# Tracing mutations in a minibinder against a Photobacterium TIGR03899 family protein

Our target is a TIGR03899 family protein from Photobacterium, possibly a single domain of it.

Target sequence: MTNKVESIDKPIENSRALGVLKTFTDSKNKMKSIAEKYAIDGEINNTQERTLKERLQVRLQKKQQQEQSNLEQIIKQAYNQCNDETARDPDPDWLVRFIEMAQQIHTPSMQKLWAKILKQEIIQPGSVSLRTLKILLSMTHREAALFQKSPDSYLLHW

Starting minibinder: MKISEEELRERVRRDAGAEIALVNRLFEEIKLEEAAAERAAAGDEDDEEAARLSREQALEMSRAFARSFKEAFLEDYREEFESQ

In silico complex, binder last:
Amino acid sequence: MTNKVESIDKPIENSRALGVLKTFTDSKNKMKSIAEKYAIDGEINNTQERTLKERLQVRLQKKQQQEQSNLEQIIKQAYNQCNDETARDPDPDWLVRFIEMAQQIHTPSMQKLWAKILKQEIIQPGSVSLRTLKILLSMTHREAALFQKSPDSYLLHW
Amino acid sequence: MKISEEELRERVRRDAGAEIALVNRLFEEIKLEEAAAERAAAGDEDDEEAARLSREQALEMSRAFARSFKEAFLEDYREEFESQ
């Protein structure tokens, strides 16, 4: 008999550090929080209940669920923006790569942008290159928020 | 089928500029949509100094963003030209 799953469930004695995690003054606590979020804490967590293989499966499952959710949010917004415009077929290679990149977009404002890009491409294929998508993929949430908030950012770049 | 360096850079400037303009237009649509959604929750938010600093940072990022577009187009176009 094993109850290791339930011990994961319980507040860890270190999670009495609910206040410690909220202080954000300890870089080791922050690093541990990141490692636990992605299930990559096996070499720094003394509660080694899972094997490497099990930790890998947890990490991959979390990744896949997040990626699916990102895509579903993007396609939902793109679908809801359509108003019976005449549609065309995007390049199949473009679409495959669009999906691969879009699954990494979890910032709500960027998801709205990627949804609009998808709609634009089915209305007029060739509007947005894969190189543009790669550059947009590199933007952080902070960068996108700063760009979106400044009225001057749309007009000044060349 | 050779193009001069000047013509190459002009094509890059034109094409990267067009895509930047498109992305900017889509961002503006998002801003207008979110502003409409925020009308009912409007508080004047005080902080003009923070708004000015945010605008300066956004401007600098927009310039860096535009350079990245230009450099990416230039790299691709140069490789295509040299593969001939």

Every structure and every change in binding that we discuss is a model's prediction rather than an experimental observation.

## Trial 1: E19N

We begin on the binder's first helix. Glu19 rests against the target's loop residues Val128 and Ser129, and hydrogen-bonds to Thr132 and to both the backbone and side chain of Ser129. With asparagine here, the design ranks worse, so the starting sequence remains the current lead.

Asn19 keeps the bonds to Thr132 and the Ser129 backbone, but loses the serine's side chain and the close fit against the loop. It is probably too short to do the whole job.

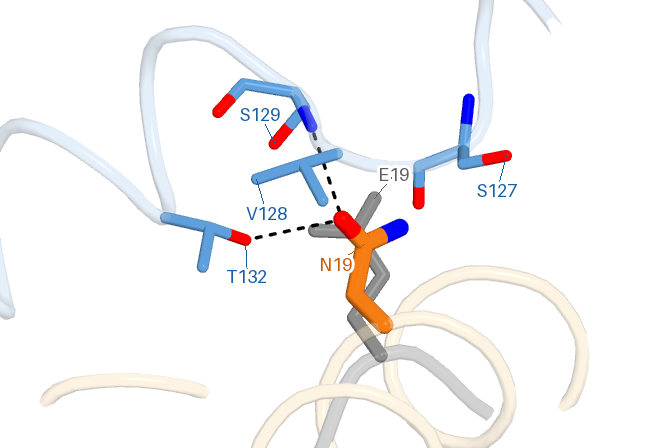
E19N, with the old side chain in gray, the new one in orange, and the target's Ser127, Val128, Ser129 and Thr132 in blue. In every panel, a dashed line is a polar contact in that particular model; the text goes by what most predictions agree on, which may be fewer bonds.

## Trial 2: F69L

On the binder's second helix, Phe69 lies against the target's Thr132 and Ile135. Swapping it for leucine is expected to help, and we carry F69L forward.

The binder resettles. Leu69 keeps Ile135 and trades Thr132 for Arg131, which the binder's Ala72 now also reaches, while the first helix gives up contacts with the target's Trp158 and Leu136. A smaller hydrophobic residue may let the second helix sit more comfortably near Arg131.

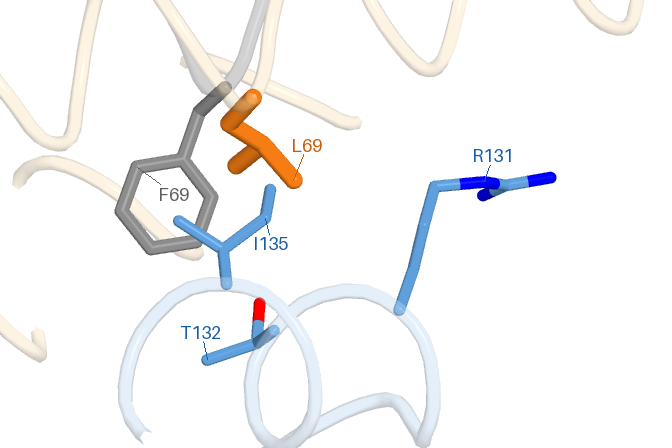
F69L beside the target's Arg131, Thr132 and Ile135, with the old binder superimposed on the new pose.

## Trial 3: E33L

Back on the first helix, Glu33 forms a salt bridge with the target's Lys116. Put leucine there, and the design scores far below the current lead, so the glutamate stays.

Leu33 finds no lasting partner on the target. The likely cost is a lost charge pair with nothing to replace it.

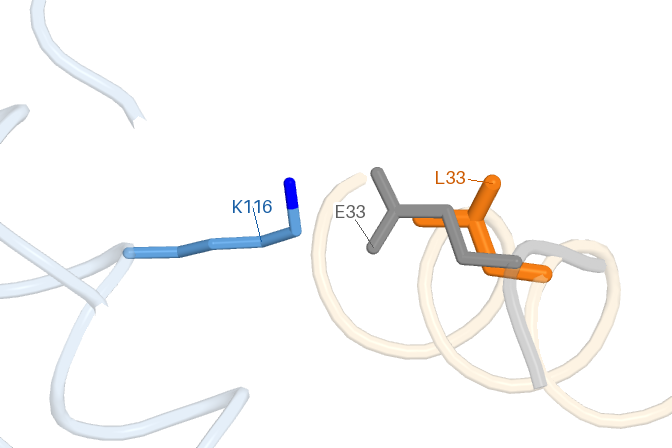
E33L and the target's Lys116.

## Trial 4: F73M

Phe73, a turn beyond position 69 on the binder's second helix, leans on the target's Arg131. The methionine version is more likely to bind, by the model, and becomes the current lead, carrying both F69L and F73M.

Met73 meets the same arginine, although the binder moves. A flexible chain may follow the arginine's long stem better than a rigid ring does, but the contacts alone don't explain the gain.

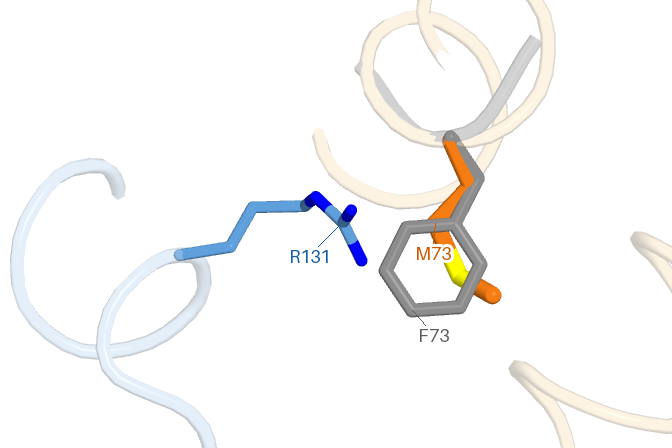
F73M next to the target's Arg131.

## Trial 5: F65M

Now we make the same substitution at the binder's Phe65, which covers a largely hydrophobic patch formed by the target's Thr132, Ile135, Leu136 and Met139. This mutation ranks worse, and we keep Phe65.

Met65 holds on to Ile135 and Met139 but leaves Thr132 and Leu136 for Phe147 and Leu156. As the binder repositions, its Glu34 also loses a hydrogen bond to the target's Ser109. The broad ring seems to fill this patch in a way that a slender chain cannot.

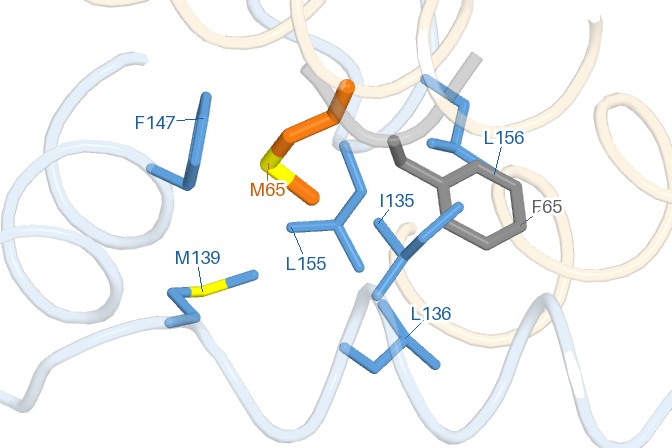
F65M among the target's Ile135, Leu136, Met139, Phe147, Leu155 and Leu156, with the old binder overlaid on the new pose.

## Trial 6: E19N

Here is E19N on the updated design, where the binder's Glu19 has the same contacts with the target's Val128, Ser129 and Thr132. The variant scores below the current lead and is set aside.

Asparagine again misses the Ser129 side chain and the snug contact with the loop. A salt bridge appears between the binder's Glu34 and the target's Lys112, but apparently doesn't compensate.

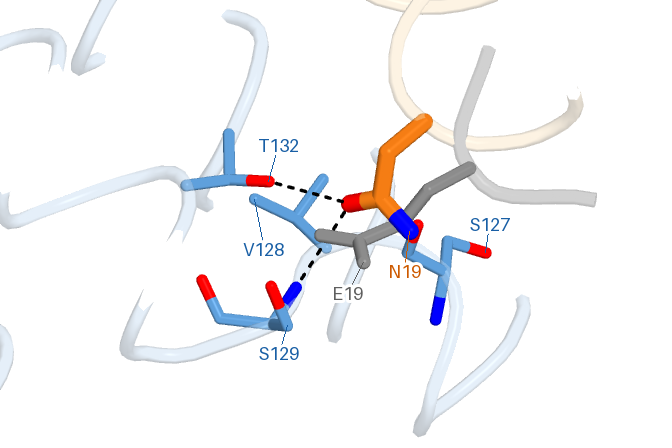
E19N near the target's Ser127, Val128, Ser129 and Thr132.

## Trial 7: R25Q and A64L

This trial changes both binder helices. On the first, Arg25 only grazes the target's Gln120; on the second, Ala64 just brushes Met139. With glutamine and leucine in their places, the design ranks about level with the current lead, and neither mutation is kept.

Gln25 makes no consistent contact, while Leu64 settles against Met139. Both mutations could be neutral, or their effects could cancel.

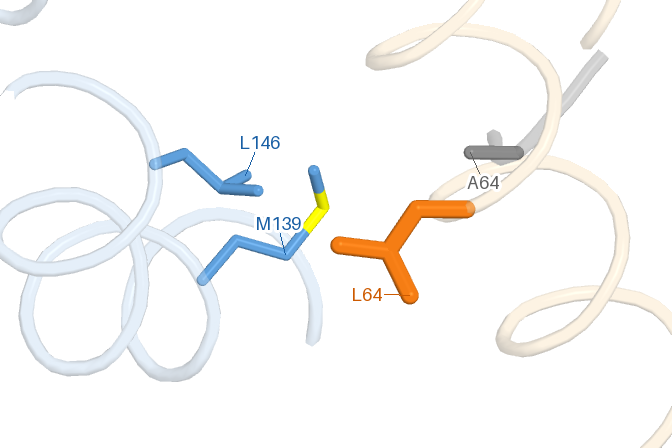
A64L with the target's Met139 and Leu146.

## Trial 8: F65L

We return to the binder's Phe65, seated on the target's Thr132, Ile135, Leu136 and Met139, and try leucine. This is expected to hurt a great deal, so the current lead stands.

Like methionine, Leu65 touches Ile135, Met139 and Phe147 but loses Thr132 and Leu136. The binder rearranges, its Leu69 leaves the target's Ile135, and its Glu34 lets go of Ser109. Being hydrophobic is apparently not enough here; the size and shape of the ring seem to matter.

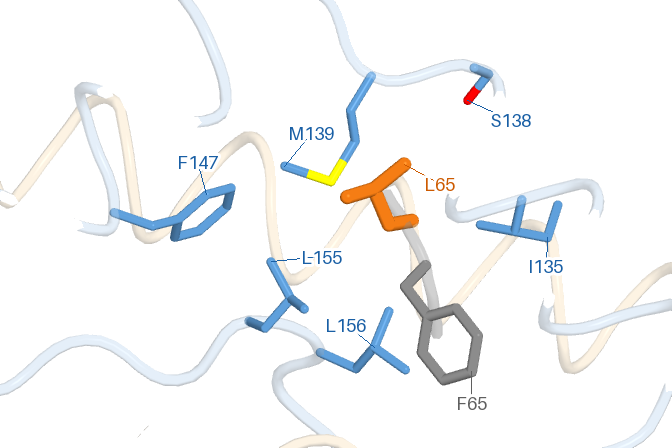
F65L amid the target's Ile135, Ser138, Met139, Phe147, Leu155 and Leu156, with the old binder superimposed on the new pose.

## Trial 9: E19N and A21S

The binder's Glu19, bonded to the target's Ser129 and Thr132, becomes asparagine, and nearby Ala21, which has no regular target partner, becomes serine. By the model, this variant is much less likely to bind, and we drop both mutations.

Asn19 again lacks the bond to the Ser129 side chain, Ser21 stays clear of the target, and the binder changes position. The penalty exceeds that of E19N alone in trial 6. Serine favors helices less than alanine does, which might contribute, but we have no test of A21S by itself.

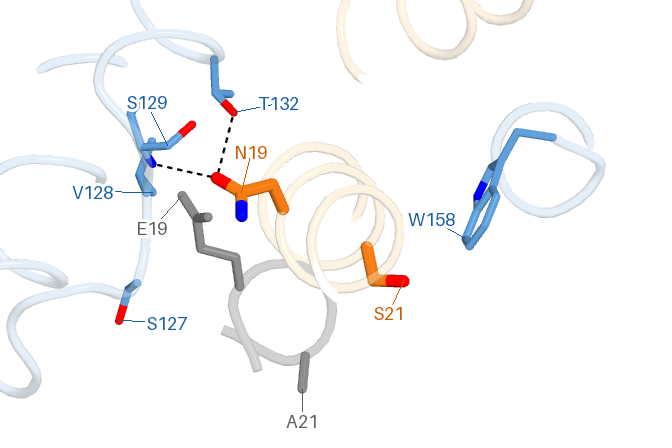
E19N and A21S, shown with the target's Ser127, Val128, Ser129, Thr132 and Trp158.

## Trial 10: E29Y

Glu29 sits a turn before Glu33 on the binder's first helix and also forms a salt bridge with the target's Lys116. Tyrosine at this position ranks far worse, so Glu29 stays.

The ring still lies against the lysine, but the charge pairing is gone and the binder moves. Taken with trial 3, this suggests that Lys116 wants acidic partners, and that mere contact is a poor substitute.

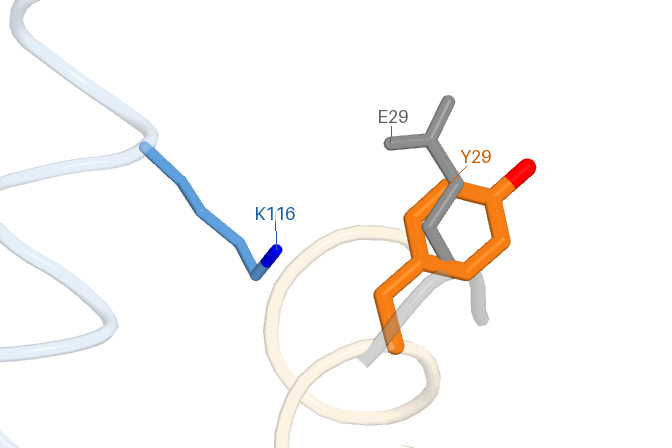
E29Y beside the target's Lys116.

## Trial 11: E19M and L22F

Two mutations now face the same target loop. The binder's Glu19, hydrogen-bonded to Ser129 and Thr132, becomes methionine, and its Leu22, resting on Gln120 and Ser127, becomes phenylalanine. The pair scores well below the current lead and is discarded.

Met19 touches Ser127, Val128 and Thr132 but makes no hydrogen bonds. Phe22 keeps Gln120 and swaps Ser127 for Val128. Losing the polar network is a plausible cause, though we can't separate it from the effect of the larger ring.

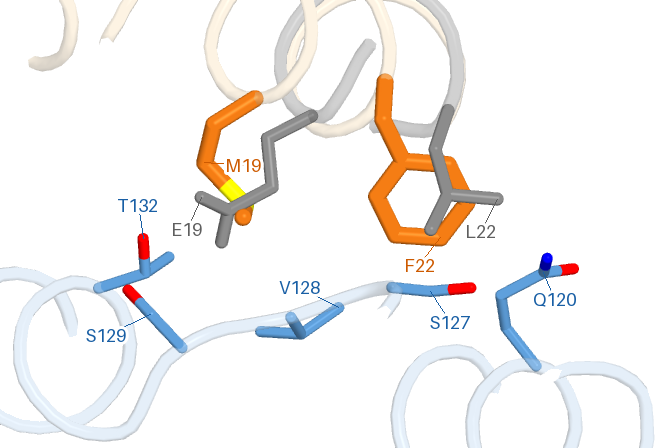
E19M and L22F with the target's Gln120, Ser127, Val128, Ser129 and Thr132.

## Trial 12: M61R

On the binder's second helix, Met61 makes only glancing contact with the target's Met139 and Glu143. Arginine here is expected to hurt, and we leave it behind.

In a changed pose, Arg61 forms a salt bridge with Glu143 and lies against Leu146, but it also comes close to the target's Arg142. Repulsion between the two arginines may outweigh the new bridge, so check the neighbors of any charge you pair with.

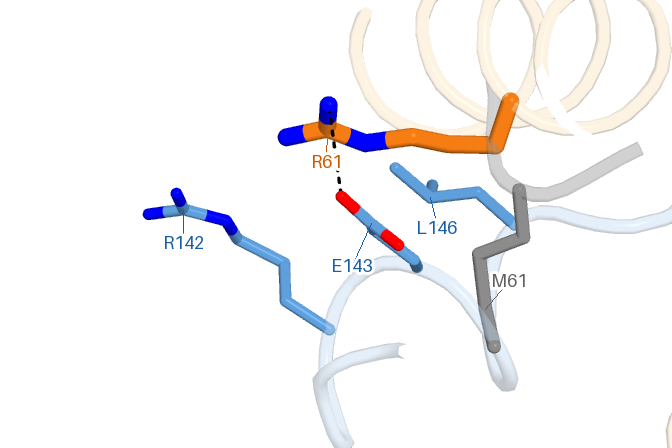
M61R near the target's Arg142, Glu143 and Leu146, with the old binder overlaid on the new pose.

## Trial 13: E19Y

Next, tyrosine replaces the binder's Glu19, the partner of the target's Val128, Ser129 and Thr132. The design ranks far worse, and the current lead is unchanged.

The model cannot place this variant reliably, so we have no new contacts to interpret. A bulky ring may simply be unable to reproduce the carboxylate's bonding at this loop.

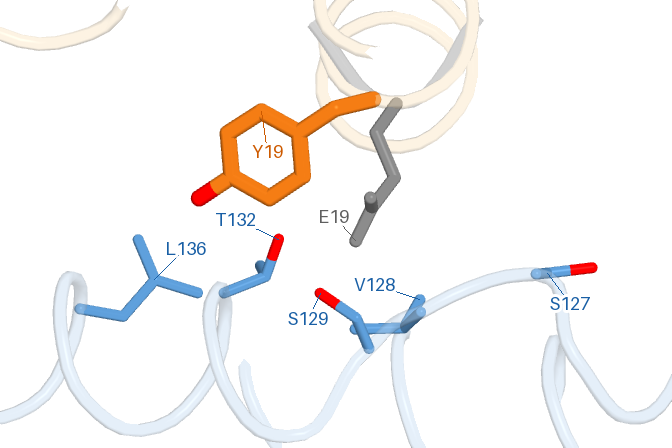
E19Y with the target's Ser127, Val128, Ser129, Thr132 and Leu136, the variant superimposed on the earlier design's pose.

## Trial 14: I30V and E71R

On the binder's first helix, Ile30 nestles against the target's Lys112, Leu113 and Lys116, and becomes valine. On the second, Glu71 has no persistent target contact, and becomes arginine. Together they score above the current lead, and we carry both forward.

Val30 keeps the old partners and adds Ser109 and Phe147, while the binder's Lys31 gains a hydrogen bond to the Phe147 backbone. Arg71 still doesn't engage the target. The smaller valine may allow a closer fit, but the charge reversal could matter too, so the credit belongs to the pair.

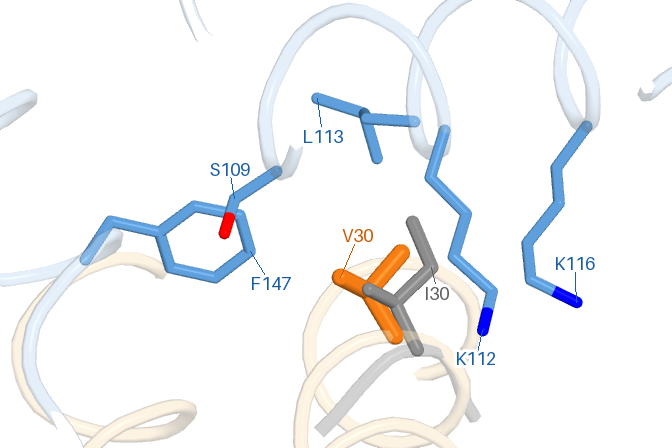
I30V among the target's Ser109, Lys112, Leu113, Lys116 and Phe147, with the old binder superimposed on the new pose.

## Trial 15: E19N

In this new background, the binder's Glu19 still hydrogen-bonds to the target's Ser129 and Thr132. With asparagine, the design is far less likely to bind, by the model, and we retain glutamate.

The bond to the Ser129 side chain disappears again. The binder also moves, and its Val30 and Lys31 lose their hold on the target's Phe147, which may explain why the cost is larger than in trial 6.

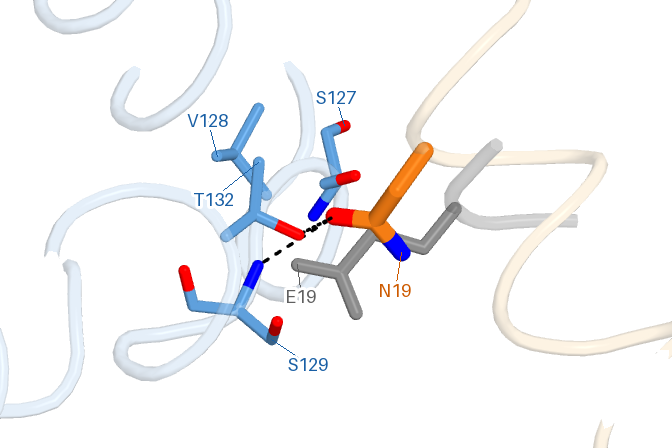
E19N alongside the target's Ser127, Val128, Ser129 and Thr132.

## Trial 16: E34P

Further along the binder's first helix, Glu34 touches and hydrogen-bonds to the target's Ser109. Proline here is expected to hurt badly, so it is not adopted.

Pro34 has no stable contact with the target, and the repositioned binder again loses the links from Val30 and Lys31 to the target's Phe147. Proline lacks the backbone hydrogen that a helix relies on, so it probably disturbs the helix as well as removing the bond to Ser109.

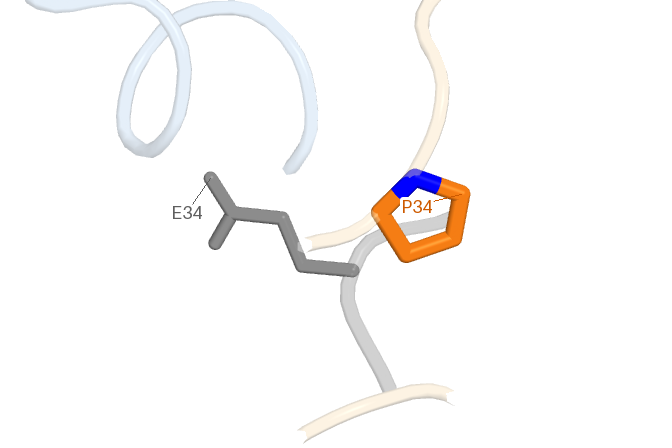
E34P, with the old binder overlaid on the new pose and no target residue near enough to show.

## Trial 17: R25N

The binder's Arg25, which only skims the target's Gln120, becomes asparagine. This ranks worse, and we keep the arginine.

Asn25 lightly brushes the target's Lys116. In the altered pose, the binder's Glu29 loses its salt bridge to that lysine, and Val30 loses contact with it too. Since Gln25 was tolerated alongside A64L, the trouble may lie less in removing arginine than in asparagine's poorer fit to a helix.

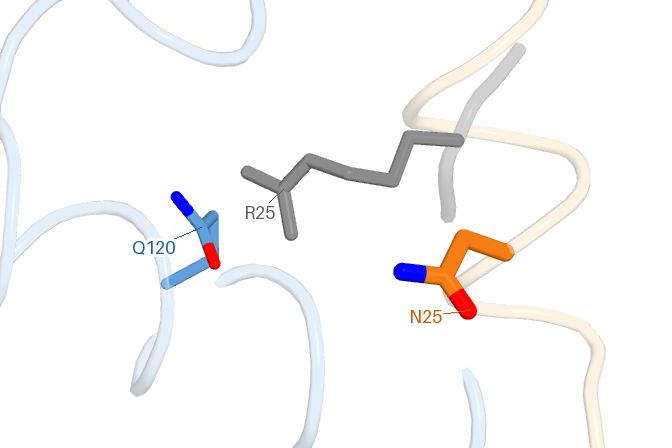
R25N and the target's Gln120.

## What this target wants from a binder

The best design carries I30V, F69L, E71R and F73M. It ranks far better than the starting design, and its interface is predicted with confidence.

Final sequence: MKISEEELRERVRRDAGAEIALVNRLFEEVKLEEAAAERAAAGDEDDEEAARLSREQALEMSRAFARSLKRAMLEDYREEFESQ

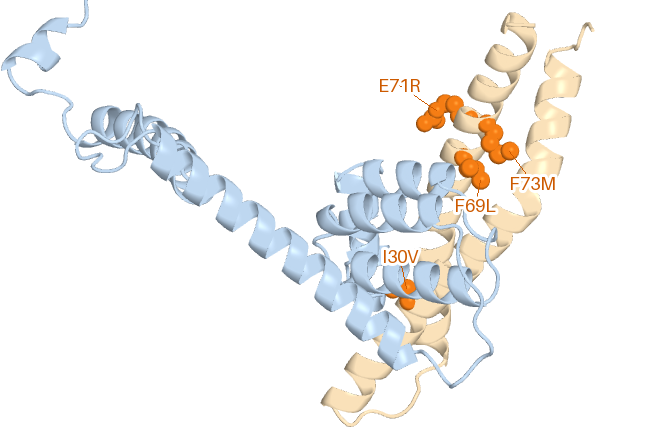
The whole final complex, with the target in pale blue, the binder in pale orange, and side chains that differ from the start as orange spheres.

Along the binder's first helix, the predictions favor glutamates at specific sites. Glu19 bonds to the target's Ser129 and Thr132, Glu29 and Glu33 pair with Lys116, Glu33 also pairs with Lys112, and Glu34 bonds to Ser109. Between them, the binder's Leu22, Leu26, Phe27 and Val30 supply hydrophobic contact, with valine supported only in combination with E71R.

Along the second helix, the predictions favor Phe65 over the target's Thr132, Ile135 and Leu136, but leaner hydrophobic residues, Leu69 and Met73, beside the target's Arg131. The binder's Asp76 also forms a salt bridge with that arginine, though it was never varied.

The predictions argue against shortening Glu19 or making it aromatic, removing the acids that face the target's Lys116, shrinking Phe65, and placing arginine at 61 near the target's Arg142. They also disfavor proline at 34 and asparagine at 25, both poor helix formers.